The surface this binder covers is a largely helical face of a DjlA N-terminal domain-containing protein from Clostridium bornimense, together with an adjoining loop. The binder is a 94-residue minibinder. Structures and changes in binding are all predicted here, not measured.

The target: MFLKELNKDEAIAFTNLMSEFVLADEEVGKGEEALMERLYNEIGFPEEELVAVSFEDAINTIKSSSDRIKNIVYFELIKIGLADGEYNLDEVEFLQALGDNLEIARSKRIAFSNYYYKYSDVNVEESEEARKEVEDIINN

The starting binder: MSKEEKESIEKILEFIDDFGKEDNPEFKENAKKVMKKIKNGPKTITPGEESILADLYFIALDEYDEEEIAEALKEFYKEIKEKSKKKKEEDEEE

Computed backbone of the complex, before any changes:
Amino acid sequence: MFLKELNKDEAIAFTNLMSEFVLADEEVGKGEEALMERLYNEIGFPEEELVAVSFEDAINTIKSSSDRIKNIVYFELIKIGLADGEYNLDEVEFLQALGDNLEIARSKRIAFSNYYYKYSDVNVEESEEARKEVEDIINN
Amino acid sequence: MSKEEKESIEKILEFIDDFGKEDNPEFKENAKKVMKKIKNGPKTITPGEESILADLYFIALDEYDEEEIAEALKEFYKEIKEKSKKKKEEDEEE
């Protein structure tokens, strides 16, 4: 849903950040793997066009993007980390460092946590209420 | 739950009351609910509860430099992740 908004450079950056994120603890859970496949499909670019770039280049691409895009990237990586209970301290630390690099305010990060707390069992595509709430967080 | 763990939870609840109460009352309410659930000794917590704990940990550590609170949260986080992993393995054996 939100990943369709990424342009090609942003999609390349996101897929490289996603790869670094899932490798942070050297373990990939079944839920993470399934969610990653769905997210690749949502992005909408052929996988062969999503080339490897350095972590620094991926970060710099997103840093130059709009605040909306930065919020989408952060929100979607949280979703991957939470996918099957494999959200460990290495992944949490990765996300906090990423949020610092993207200059995502603490208030924004806790708004995302409030969202996931309220809608942990809800697919955002299946609930207008959930979609509206996450749109408000991403836009503000 | 040990007396030390119960004391740690009470300190964490007090910390939640003290920080940023007018900035984000919803987060404080959610954080209190998660800590009270942990006090009752659950085997698992939901993904959203994990996200609340993660942010609470970094607020304590980075914004307030409360190393004792942050370390206690880290230990509770690790303990719950371990219980959740064991429960998941038991469910898959059925």

Binder helix 3 lies across target L82, V92, R106 and S113, with helix 2 near N114 and Y117, and helix 4 along the D84–L89 stretch. Each design is compared with the baseline, the best so far, initially the starting binder. Substitutions are always in the binder, and the partners they touch are the target's.

We begin in helix 3 with P47→W, I52→Y and E63→G. P47 rests on L82, I52 lies against S113 and Y117, and E63 forms a salt bridge with R106. Under this variant, the predicted interaction is strongly disfavoured. No reliable complex emerges, so crowding by the aromatic rings and loosening of the helix by glycine are only guesses.

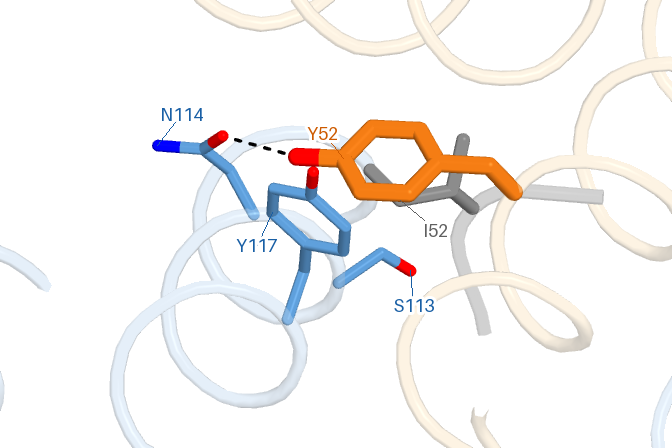
I52→Y near target S113, N114 and Y117, with the old side chain grey, the new one orange and the target blue. The close-ups each come from a single predicted structure, whose polar contacts are dashed; the description keeps to bonds found in a majority of the models.

Next come E50→Q and K81→I. E50 grazes L82 and Y87, while K81 hydrogen-bonds to the G85 backbone. The pair makes for a better predicted binder and becomes the baseline. Q50 hydrogen-bonds to the backbone of G85 and Y87, and I81 packs against E86 and N88. A neutral amide probably suits this acidic loop better than a carboxylate, though the two effects cannot be separated.

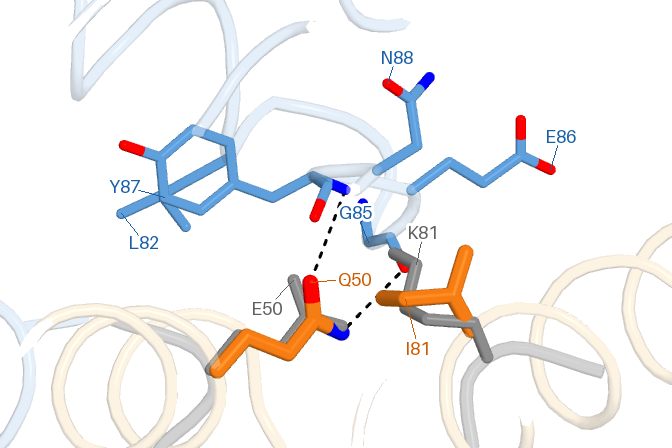
K81→I and E50→Q beside target L82 and G85–N88.

E26→K, E49→A, Y57→F and I81→Q alter residues touching, respectively, N114, Y117, L89 and the E86/N88 pair. In the model, they appear to impair binding severely. The binder has no dependable placement, leaving no contacts to explain why.

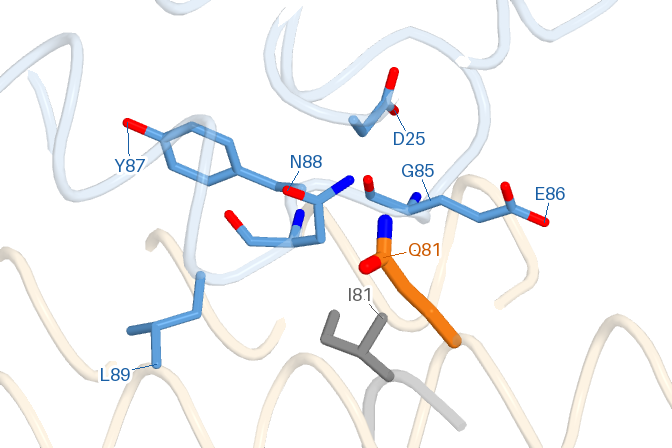
I81→Q, laid onto the earlier design's pose, near target G85–L89.

Now take S51→V, D55→Q, F58→E and Y77→H. S51 touches L82 and hydrogen-bonds to S113, D55 pairs with R106, F58 covers V92, E93 and Q96, and Y77 hydrogen-bonds to the Y87 backbone. Predicted binding goes up, and all four enter the baseline. V51 nestles among L82, Y87, S113 and Y116; Q55 hydrogen-bonds to R106; E58 bridges to R106 and R109; H77 keeps the backbone bond. Plausibly, a greasy pocket gains a nonpolar occupant and the arginines a better-placed acid.

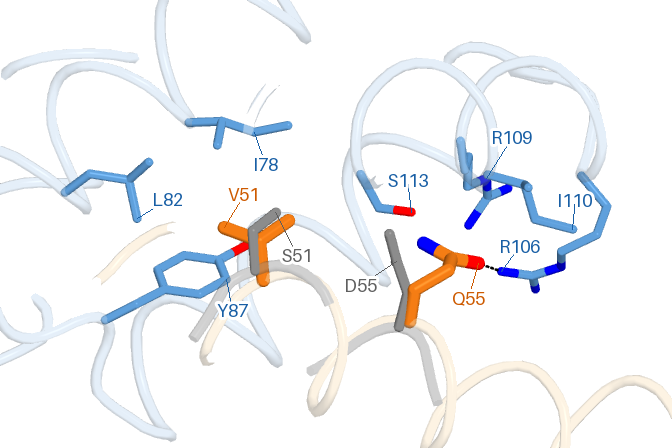
S51→V and D55→Q among target L82, Y87, R106, R109 and S113.

V51→A, E63→L and K88→I change that pocket residue, an R106 salt bridge, and a lysine bonded to E86 and the D84 backbone. It would seem that they leave predicted affinity lower. A51 reaches only L82, L63 touches R106 without pairing charges, and I88 hardly meets the loop. Any of these losses could contribute.

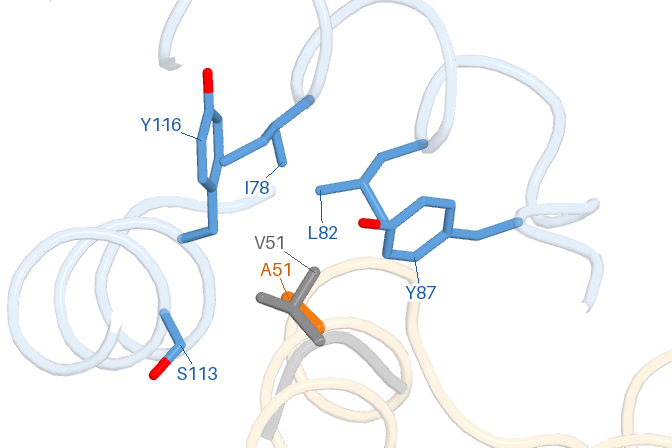
V51→A amid target I78, L82, Y87, S113 and Y116.

The following design combines Q50→T, V51→I, L61→T and E63→Q. Q50 holds the loop backbone, V51 occupies the pocket, L61 brushes Q96, and E63 pairs with R106. The modelled interaction is disfavoured. I51 additionally reaches I78 and T61 changes little, but T50 loses the backbone bonds and Q63 the salt bridge. Extra packing apparently fails to repay the polar losses.

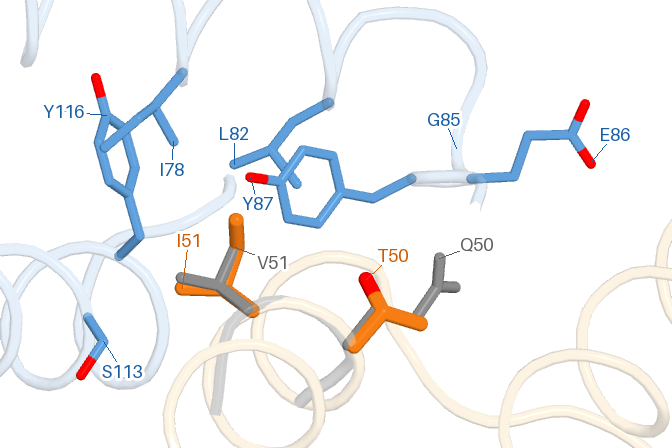
V51→I and Q50→T near target I78, L82, G85 and Y87.

With E49→I, I52→A and E58→Q, the residues replaced are two neighbours of Y117 and the acid spanning R106 and R109. They make for a much worse predicted binder, with no trustworthy docking. Losing both packing and charge pairing may be too much at once.

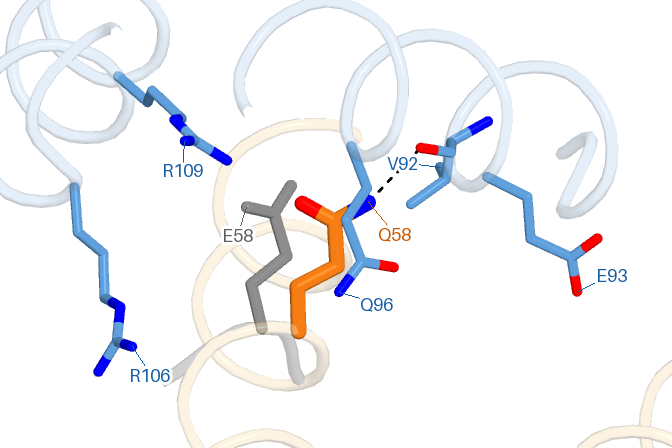
E58→Q near target Q96, R106 and R109.

F27→Q, N30→F and P47→D follow. F27 leans on I110, N30 hydrogen-bonds to N114 beside Y117, and P47 covers L82 and G85. These appear to impair predicted binding greatly. The complex is too uncertain to read, but each substitution reverses its site's polarity, a plausible mismatch.

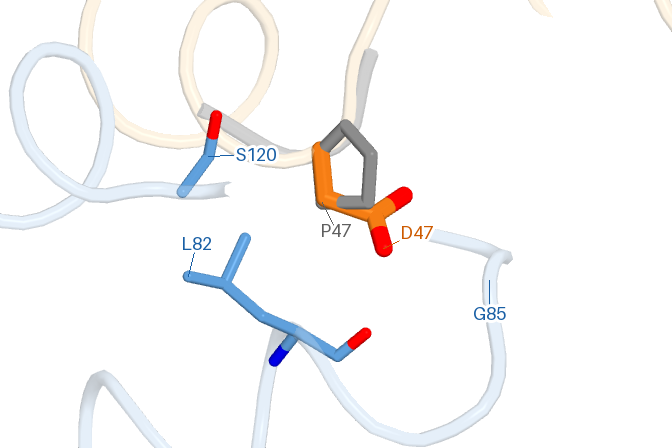
P47→D beside target L82, G85 and S120.

P47→G and Q55→N shrink that proline and the glutamine lying across R106, R109, I110 and S113. Computed binding goes down. G47 scarcely reaches L82; N55 keeps the R106 hydrogen bond and adds one to the R109 backbone, but leaves S113. Thinner packing is the likely cost.

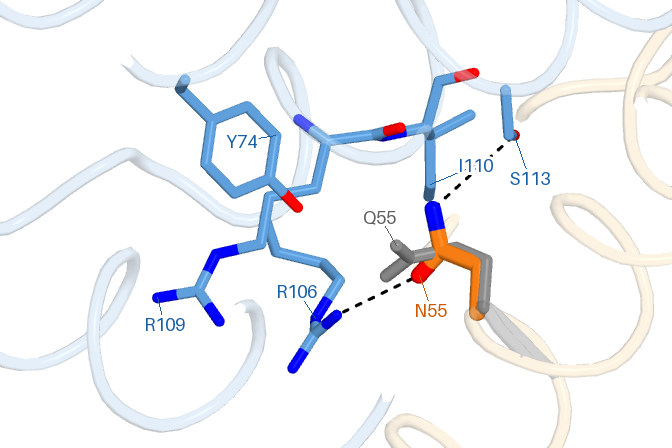
Q55→N among target R106, R109, I110 and S113.

Then come Q50→M, E63→Q, I81→D and S84→D. Q50 bonds to the loop backbone, E63 pairs with R106, and I81 and S84 both touch E86. Predicted affinity stays about where it was, and so does the baseline. M50 packs on Y87, Q63 and the binder's D84 barely reach their partners, and D81 hydrogen-bonds to the L89 backbone. Gains may offset losses, so neither Q50 nor E63 looks indispensable.

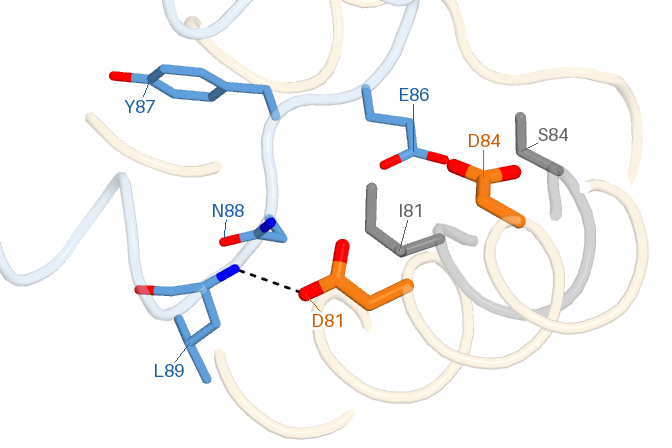
I81→D and S84→D along target E86–L89.

Consider N24→Q, E49→L, E58→R and I59→L. N24 hydrogen-bonds to N114, E49 touches Y117, E58 pairs with both arginines, and I59 contacts R106 and I110. Under this variant, the computed interaction is heavily disfavoured. No convincing arrangement is found; repulsion between R58 and the target's arginines is one suspect.

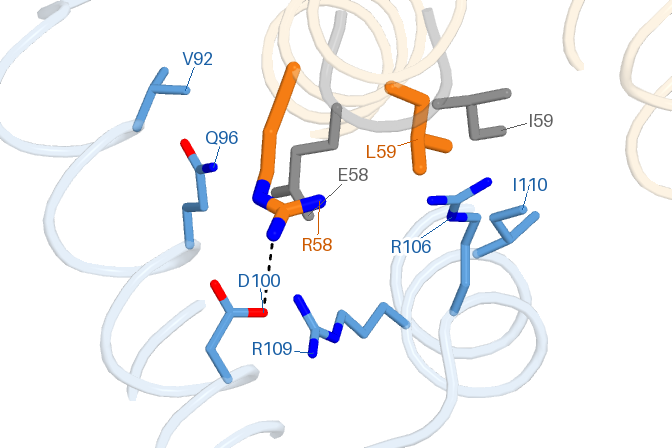
E58→R and I59→L near target Q96, R106, R109 and I110.

E49→I, V51→L, E63→A and K78→R replace residues contacting, in turn, Y117, the L82 pocket, R106 and L89. The result is a far worse predicted binder. I49 and R78 only skim their partners, A63 cannot form the salt bridge, and L51 extends to I78. Hydrogen bonds from binder N24 and Q50 also go, perhaps because the bulkier leucine shifts the fit.

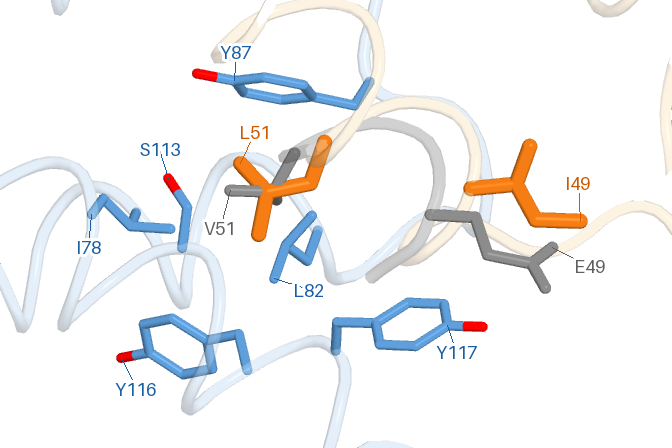
V51→L and E49→I near target I78, L82, Y116 and Y117.

In G48→W with I81→N, the glycine sits just off Y116, Y117 and S120, and the isoleucine rests on E86. The pair appears to have little effect on predicted binding and is not kept. W48 packs against L82, Y116 and S120, and N81 against N88. Binder P47 loses L82, however, so the ring may simply trade contacts.

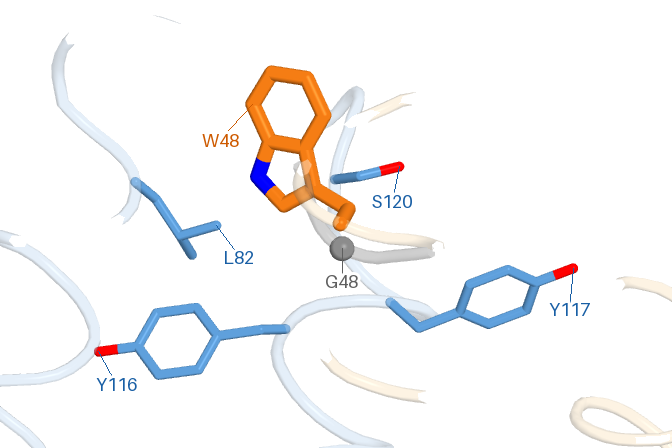
G48→W beside target L82, Y116, Y117 and S120.

We turn to K74→R, S84→V and E94→Q. K74 touches L89 and pairs with E93, S84 hydrogen-bonds to E86, and E94 has no lasting contact. Predicted binding goes up, making this the baseline. R74 keeps the lysine's partners, V84 packs on E86, and Q94 remains free. Binder V34 gains Y117 and I81 gains Y87, but these modest changes do not clearly explain the improvement.

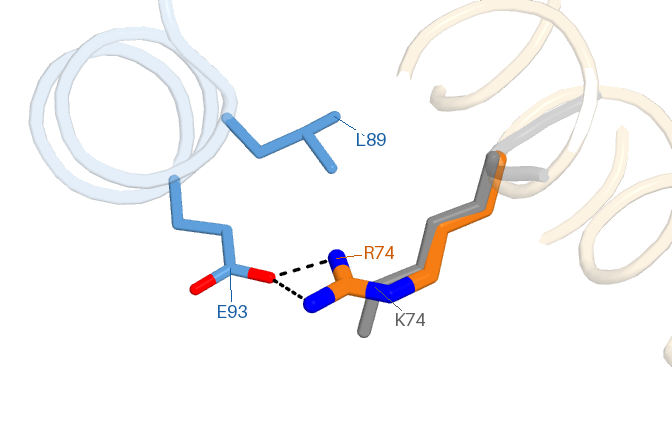
K74→R beside target L89 and E93.

E26→N, E49→K, R74→I and I81→V involve salt bridges to K118 (from E26) and E93 (from R74), plus packing on Y117 (E49) and the loop (I81). They seem to leave modelled affinity much lower, without a credible bound structure. Removing the bridges could matter, though every design altering E49 so far has fared very badly.

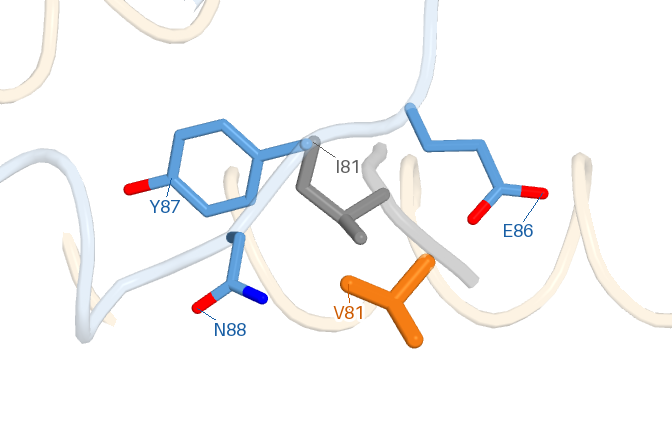
I81→V against target E86, Y87 and N88.

Next are N24→G, A54→K and L61→N. N24 contacts I110 and N114, A54 sits against Y87 and V92, and L61 grazes Q96. The predicted interaction is sharply disfavoured. G24 loses its contacts, N61 still grazes Q96, and K54 pushes a long, charged chain into the alanine's nonpolar site. Crowding there might explain why binder Q50 and Q55 lose hydrogen bonds to Y87 and R106.

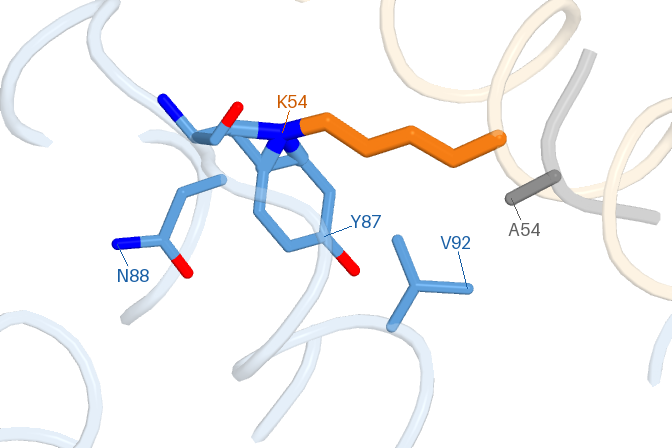
A54→K beside target Y87, N88 and V92.

K3→E and Y57→G change a residue away from the interface and one now only brushing Q96. They make for an essentially unchanged predicted binder, and the baseline stands. Neither replacement holds a contact, suggesting that both positions are peripheral.

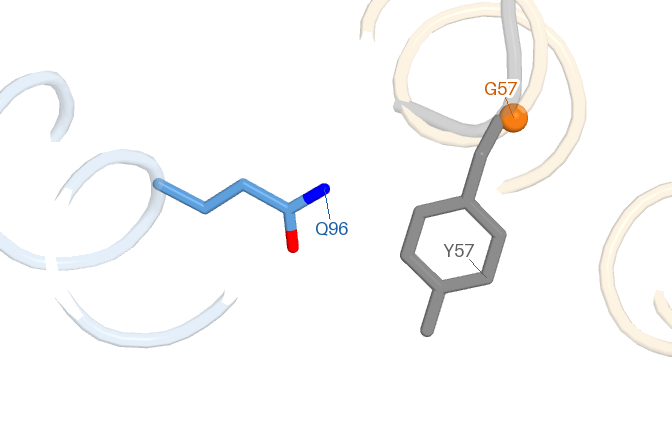
Y57→G near target Q96.

Take E22→D, Q55→N, E58→Y and I81→L. E22 touches R106, Q55 and E58 engage both arginines, and I81 lies along E86–N88. Together they appear to impair predicted binding. D22 falls out of contact, N55 retains only its R106 bond, Y58 packs on V92 and Q96, and L81 exchanges Y87 for L89. Weakened contact with the arginines is the likeliest cause.

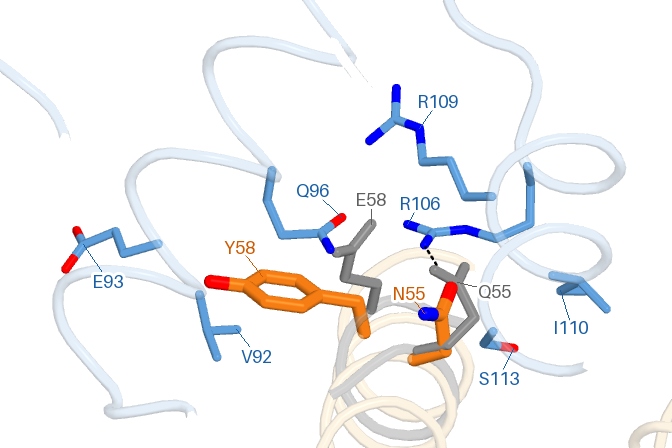
Q55→N and E58→Y near target V92, Q96, R106 and R109.

P47→R, E58→W and D62→K replace the proline on L82 and G85 and two acids paired with R106. Computed binding goes down. R47 gains a salt bridge to D121 and a hydrogen bond to the L82 backbone, but W58 touches only E93 and Q96, and K62 disengages. The new bridge seemingly cannot compensate for abandoning the arginines.

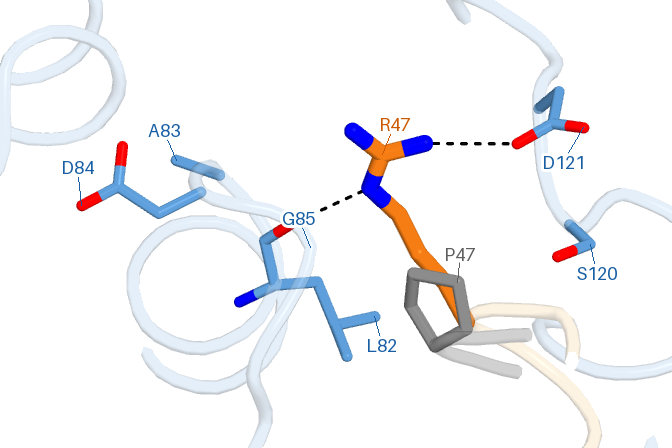
P47→R near target L82, G85, S120 and D121.

The best design, predicted to bind far better than the start and with a confidently modelled interface, carries E50→Q, S51→V, D55→Q, F58→E, K74→R, Y77→H, K81→I, S84→V and E94→Q.

Its sequence: MSKEEKESIEKILEFIDDFGKEDNPEFKENAKKVMKKIKNGPKTITPGEQVILAQLYEIALDEYDEEEIAEALREFHKEIIEKVKKKKEEDEEQ

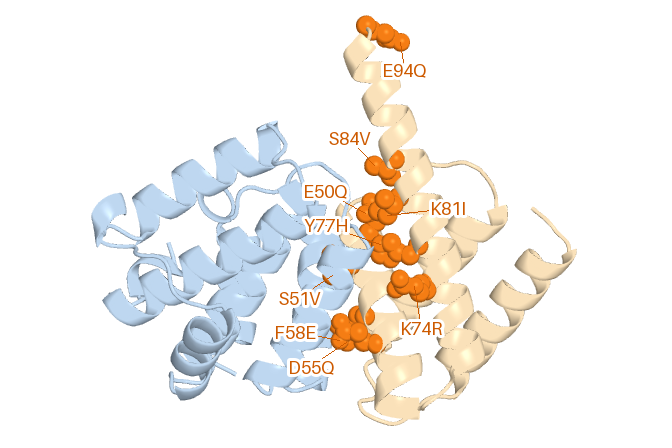
The final complex, with the target pale blue, the binder pale orange and side chains differing from the start as orange spheres.

Since substitutions always came in groups, the positional preferences are inferences. The predictions favour a helix 3 with compact nonpolar side chains in the middle: valine at binder position 51, facing target L82, Y87 and Y116, with alanine at 54 and isoleucine at 52 nearby. Target R106 and R109 are best met by glutamine at 55 and acids, especially E58, supported by D62 and E63. Around the target's loop, Q50 and H77 supply backbone hydrogen bonds, R74 pairs with target E93, and positions 81 and 84 accept nonpolar residues but can tolerate polar ones. On the other flank, the predictions favour keeping binder N24, E26, F27 and N30 against target I110, N114 and K118. They argue against positive charge facing the arginines, a long side chain at 54, resizing V51, shortening Q55, and replacing P47 or E49, although the glutamate's light contact with Y117 does not explain its apparent importance.